A nanobody against a Bartonella lipoprotein, edit by edit

The surface this nanobody covers on its target, a lipoprotein from Bartonella, is mostly helical, with a short stretch of loop that carries a phenylalanine. Along the helices, methionine, leucine and tyrosine lie among amides and charged side chains.

The target sequence is: MKKIIITTLLLCTAIVTAGCEKTYSVAEFKKDKKLMEEWNAKCGFAGTAKNCENLRLAQLELQKEYEANAEERIKRHNENMRKAKEEFFAEMEAEHKRRQAEIKKLKAEEKAKEQAEREAKERAEQNQNNN

The starting nanobody, 122 residues long, is: QVQLVESGGGLVQAGGSLRLSCAASGRTSGVLGMAWFRRAPGKEREFVAAINLLFGLTYYTDSVKGRFTISRDHAKNTVSLQMNSLRPEDTAVYYCAAGRRISSRDERYGSWGQGTRVTVSA

This is the structural model for those sequences.
Amino acid sequence: MKKIIITTLLLCTAIVTAGCEKTYSVAEFKKDKKLMEEWNAKCGFAGTAKNCENLRLAQLELQKEYEANAEERIKRHNENMRKAKEEFFAEMEAEHKRRQAEIKKLKAEEKAKEQAEREAKERAEQNQNNN
Amino acid sequence: QVQLVESGGGLVQAGGSLRLSCAASGRTSGVLGMAWFRRAPGKEREFVAAINLLFGLTYYTDSVKGRFTISRDHAKNTVSLQMNSLRPEDTAVYYCAAGRRISSRDERYGSWGQGTRVTVSA
Repeated sequence: MKKIIITTLLLCTAIVTAGCEKTYSVAEFKKDKKLMEEWNAKCGFAGTAKNCENLRLAQLELQKEYEANAEERIKRHNENMRKAKEEFFAEMEAEHKRRQAEIKKLKAEEKAKEQAEREAKERAEQNQNNN
Repeated sequence: QVQLVESGGGLVQAGGSLRLSCAASGRTSGVLGMAWFRRAPGKEREFVAAINLLFGLTYYTDSVKGRFTISRDHAKNTVSLQMNSLRPEDTAVYYCAAGRRISSRDERYGSWGQGTRVTVSA
């Protein structure tokens, strides 16, 4: 009877010490939603046990990661939009240059056609005079 | 800014139930916690329940545990408070609050609704 009681008290003493409840790391809480839910119910806002501190740190780290990922996605989107805008304006400038080159080509062709007509008239006039 | 609109309050007999709703609108992207507070006549505003919107974790003041349930419809940006087994001491104006973090302290919330009255008759 007394040996059983002493053994039980020693086991309860060991169980009641800081090691009686397993202490989970911040990383373990971050990986295990069920563990987080279990300890959240135990801790509430005011819980001061080591697991409650680690749980709150895990929640904070996950929230920071969530917010950082959102910011990175927005930054990447903005850079993609900037690049698309640059490509659009570059295409507009290239199209403008092609249109100007085509106008220049058409003007050169018109000038050459007019010169060929003048030369043809001159030859026709020379042929009449030789006869 | 975030606009919060409560609904669902009213008069109910002791032992009865009510369901309050809080709809959030505006710049809600920074809202990661929502809570209910209440103010009884002649008393300070006190914490009732909160929910962490990233993880669905819930918190309750001791006097409402087992009777009240806070829940969230993420798609609708709506948080509800199901109040069962109501008692005359639950009579109060109930306020919805929103912020980046949850807390039992009302000064930690940046956005508040105008409140909805709940009266529980004996």

Residues are numbered sequentially along each chain, not by an antibody scheme. Every structure and every change in binding described here is computed, and none is measured.

At the start, the binder's CDR1 loop rests on target Q63, Y66 and E67, while CDR2 spreads across the helices from target M36 to Y66. CDR3 forms a salt bridge with target E67 and joins binder F47 and Y59 around target F45. Each step edits the best design so far, called the parent, and is compared with it. Edits always name binder residues.

For predicted binding, is the variant with L32→F and S104→P an upgrade or a downgrade? An upgrade, and it becomes the parent. In CDR1, F32 lies against target Q63, Y66 and E67 as the leucine does, but offers a broader, aromatic face. In CDR3, P104 keeps the serine's contact with target F45 while restricting the backbone. Binder R101 also gains contact with target L60. Since the edits arrive together, this step cannot divide the credit.

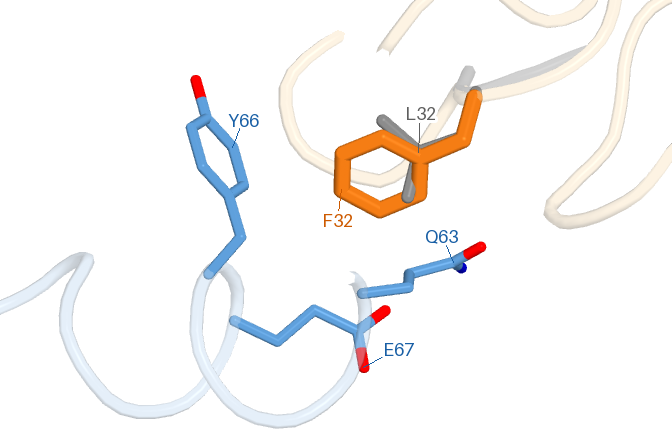
L32→F, with the old side chain in gray, the new one in orange, and target Q63, Y66 and E67 in blue. These views use one predicted model apiece and draw its polar contacts as dashes; some don't hold up in repeat predictions, and the text doesn't count them.

With P104→V, is the binder expected to become less sticky toward the target? Yes, less sticky, so P104 stays. Valine still touches target F45, but binder R101 leaves target L60. A nonpolar side chain alone seems insufficient here, and proline may help by holding CDR3 in a useful shape.

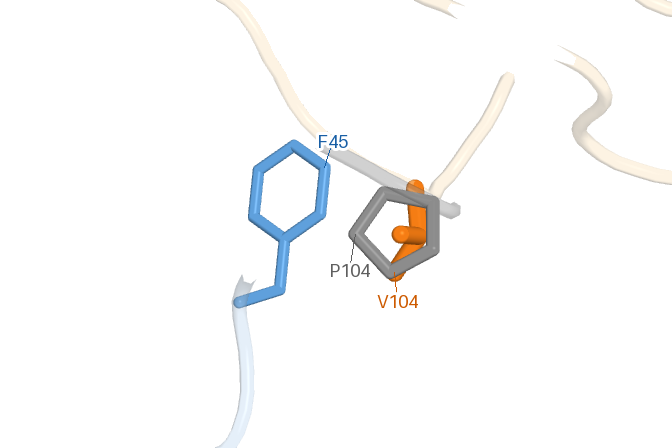
P104→V beside target F45.

Is the variant with F32→R and S103→D predicted to bind more tightly than the parent? No, less tightly, and neither edit is kept. In the parent, F32 covers target Q63, Y66 and E67, while S103 in CDR3 only grazes target F45. The variant cannot be placed reliably on the target, so its contacts are unknown, and either new charge could be responsible.

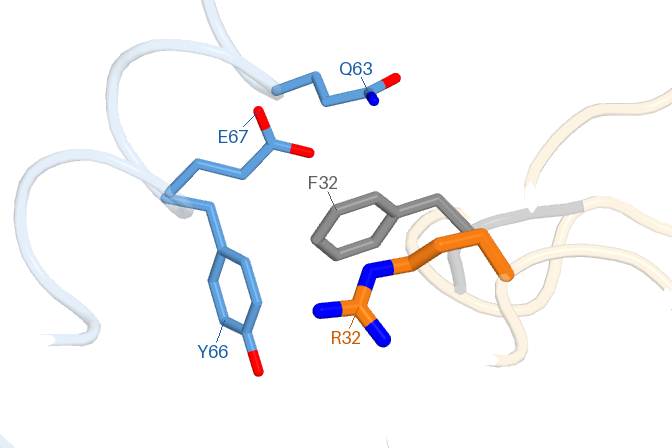
F32→R with target Q63, Y66 and E67.

Would F32→K alone be a gain or a loss for modelled binding? A large loss, so the parent stands. Lysine might seem a natural partner for target E67, but no dependable pose emerges to support that pairing. A flexible, charged chain is probably a poor substitute for a ring lying against target Y66.

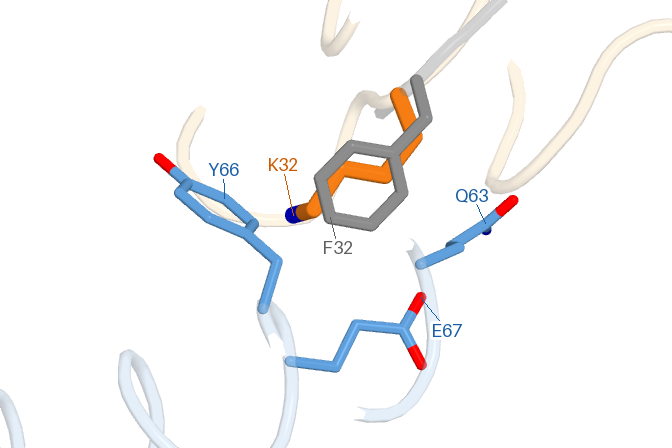
F32→K with target Q63, Y66 and E67.

How would F32→N change the predicted interaction? It would weaken it greatly, and the edit is dropped. The variant's position on the target is uncertain. Asparagine is neutral, which suggests that the trouble at this site goes beyond charge to the loss of nonpolar surface.

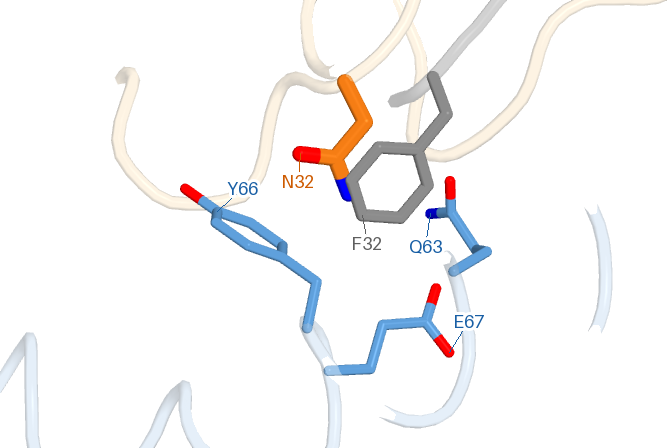
F32→N with target Q63, Y66 and E67.

Any computed binding penalty from F32→T? Yes, a penalty, though milder than with lysine or asparagine, and F32 remains. Again there is no trustworthy pose to inspect. Threonine's methyl group may preserve a little nonpolar contact, but so short a side chain is unlikely to cover what the ring does.

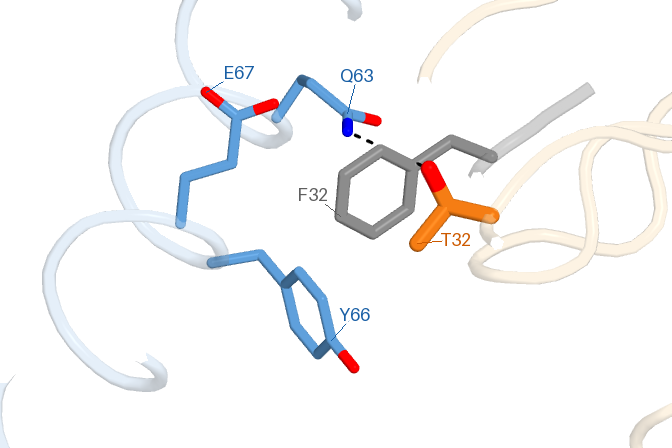
F32→T with target Q63, Y66 and E67.

Is F55→V an upgrade or a downgrade for predicted binding? A large upgrade, and it is carried forward. The phenylalanine in CDR2 touches target M36, Q59 and L62. Valine keeps only M36 of these and adds a backbone hydrogen bond to target K33. Meanwhile, binder N52 gains a hydrogen bond to target Q59, and binder L54 reaches target L62. The smaller side chain may let its neighbors settle closer to the helices.

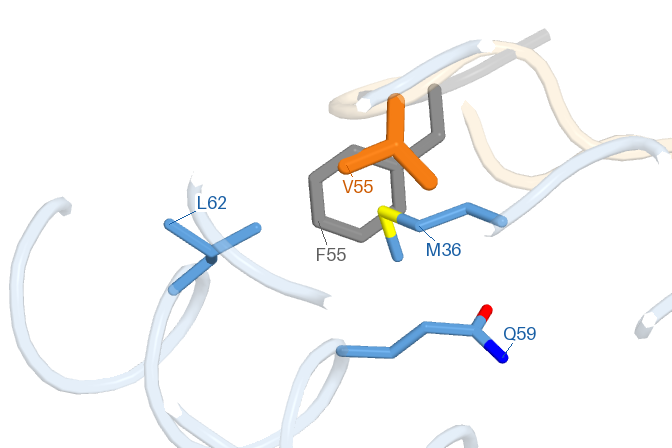
F55→V with target M36, Q59 and L62.

Does F32→S make the modelled binder less sticky? Yes, far less sticky, and the parent is unchanged. Serine forms a hydrogen bond to target Q63 but gives up the ring's packing against Q63, Y66 and E67. The effect spreads to CDR2, where binder L54 loses target L62 and binder V55 loses target M36. The new bond apparently cannot repay that lost packing.

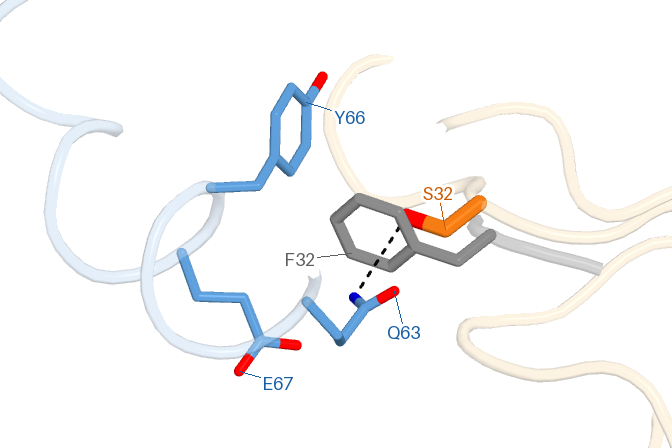
F32→S with target Q63, Y66 and E67.

Is the I102→P variant expected to bind more tightly than the parent? Yes, more tightly, and it becomes the new parent. Both side chains rest on target F45, and binder R100 actually loses its backbone hydrogen bond to target Q63. The contacts therefore do not explain the gain. One possibility is that proline stiffens CDR3 in a shape that suits the target's ring.

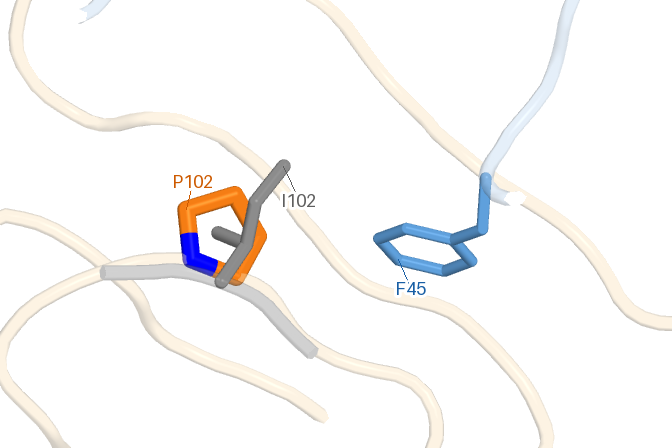
I102→P beside target F45.

Would P102→F be a gain or a loss for predicted binding? A large loss, so P102 is retained. Phenylalanine still meets target F45, and the backbone bond from binder R100 to target Q63 returns. However, binder Y59 loses its hydrogen bonds to target N40 and Q59, along with its packing on N40. A ring bulkier than either proline or isoleucine may crowd the residues gathered around target F45.

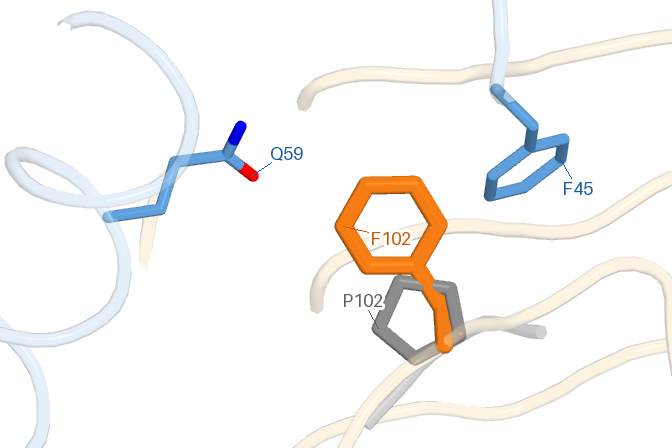
P102→F with target F45 and Q59.

How would N52→D change the modelled interaction? It would weaken it sharply, and N52 stays. This CDR2 asparagine forms a hydrogen bond to target Q59, whereas aspartate finds no lasting partner. Binder R101 also loses target L60. Aspartate is similar in shape, but it carries a charge and lacks the amide's hydrogen bond donor, and either difference could matter.

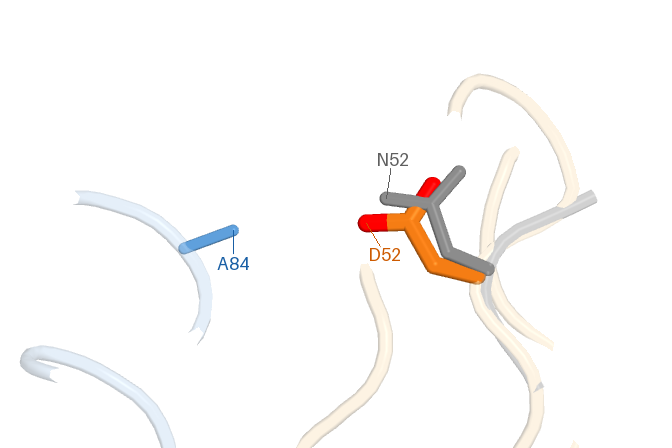
N52→D with target A84, the old binder laid onto the new pose.

Any predicted penalty from N52→L together with R101→N? Yes, a penalty, and both are set aside. Leucine touches target Q59 but cannot replace the hydrogen bond, and binder Y59 loses its own bond to that glutamine. In CDR3, N101 merely brushes target Q63, whereas the arginine lies on target L60. Binder R72 also comes close to target K33, another positive charge. The cost cannot be assigned to either edit alone.

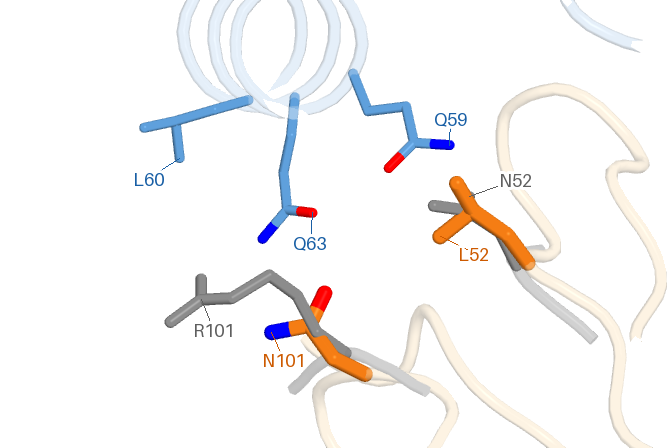
N52→L and R101→N with target Q59, L60 and Q63.

For computed binding, is L54→D an upgrade or a downgrade? A large downgrade, so the parent keeps L54. This CDR2 leucine sits against target L62, Q63 and Y66. The variant has no reliable pose, but a likely explanation is that a carboxylate pays heavily to leave water for such a nonpolar patch.

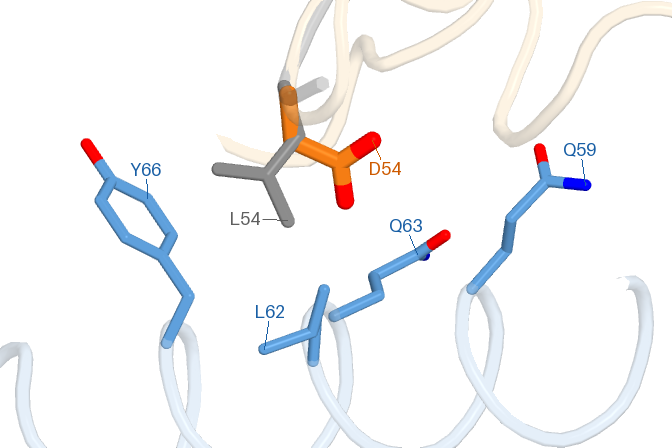
L54→D laid onto the parent's pose, with target Q59, L62, Q63 and Y66.

With F32→E, is the binder predicted to become less sticky? Yes, much less sticky, and the edit is discarded. Glutamate keeps contact with target Q63 but loses Y66 and E67. Repulsion from target E67 may add to the cost of removing the ring, a cost suggested by the other polar replacements as well.

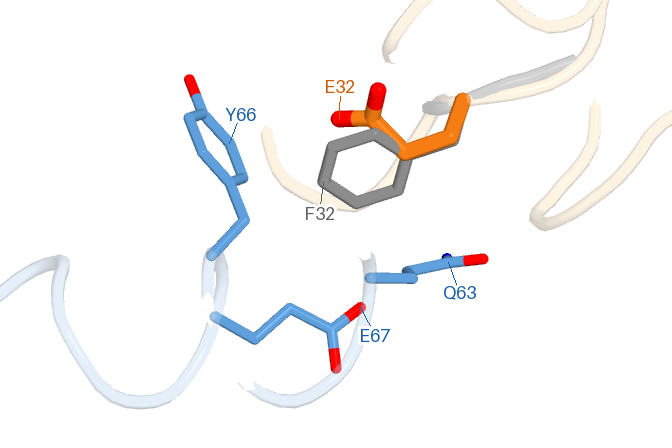
F32→E with target Q63, Y66 and E67.

Does the L57→Y variant bind more tightly than the parent in the prediction? No, far less tightly, so L57 stays. In CDR2, the leucine nestles among target M36, E37, N40 and Q59. Tyrosine may simply be too large for that space, although the variant's placement is too uncertain to show a clash.

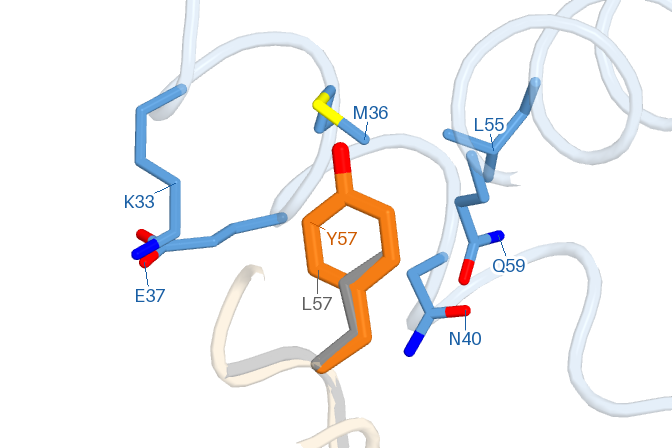
L57→Y laid onto the parent's pose, with target K33, M36, E37, N40, L55 and Q59.

Would A50→R be a gain or a loss for expected binding? A heavy loss, and the parent stands. The alanine, at the start of CDR2, makes only glancing contact with target F45, and no convincing arrangement is found for the arginine variant. A long, charged side chain plausibly disrupts the packing around that ring, so a position with little contact may still have little room.

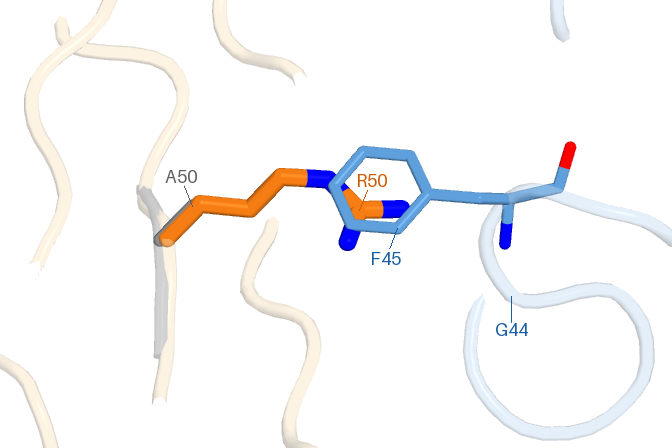
A50→R laid onto the parent's pose, with target G44 and F45.

How would Y59→T change the predicted interaction? It likely wouldn't change it, and the parent keeps Y59. At this CDR2 position, threonine preserves the hydrogen bond to target N40 and the contacts with target G44 and F45. It gives up the packing on target N40 and the bond to target Q59, while binder A50 settles against target F45, perhaps in compensation.

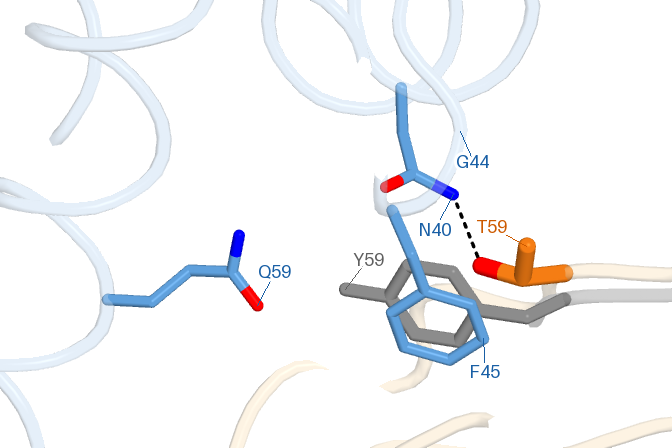
Y59→T with target N40, G44, F45 and Q59.

The best design overall carries L32→F, F55→V, I102→P and S104→P. It is predicted to bind far better than the start, and its interface is modelled with confidence.

Its sequence is: QVQLVESGGGLVQAGGSLRLSCAASGRTSGVFGMAWFRRAPGKEREFVAAINLLVGLTYYTDSVKGRFTISRDHAKNTVSLQMNSLRPEDTAVYYCAAGRRPSPRDERYGSWGQGTRVTVSA

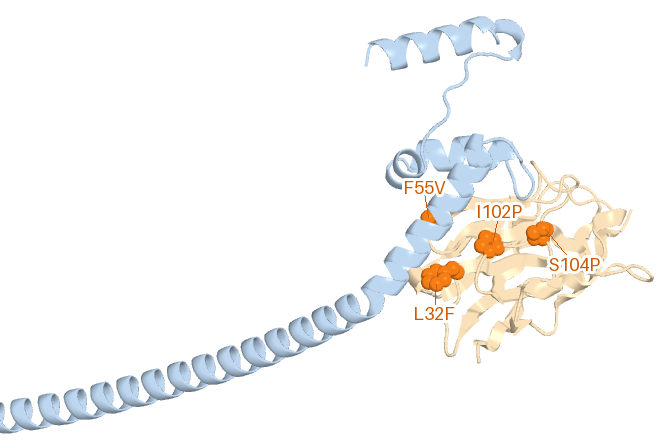
The whole final complex, with the target in pale blue, the binder in pale orange, and the side chains that differ from the start as orange spheres.

Along the target's helices, the predictions favor nonpolar side chains sized to their sites. Binder position 32 suits a large one, here phenylalanine, across target Q63, Y66 and E67. Leucine suits binder 54, against target L62 and Y66, and binder 57, among target M36, N40 and Q59. At binder 55, a compact valine on target M36 is much preferred to phenylalanine. Polar contacts accompany this packing: binder N52 bonds to target Q59, binder T58 and Y59 bond to target N40, and binder R100 pairs with target E67.

Around target F45, the predictions favor a close enclosure of binder F47, prolines at 102 and 104, and either tyrosine or threonine at 59, with binder 50 kept small. Elsewhere in CDR3, R101 rests on target L60. The binder changes they argue against are polar or charged residues at 32, aspartate at 52 or 54, arginine at 50, and aromatic bulk at 55, 57 or 102.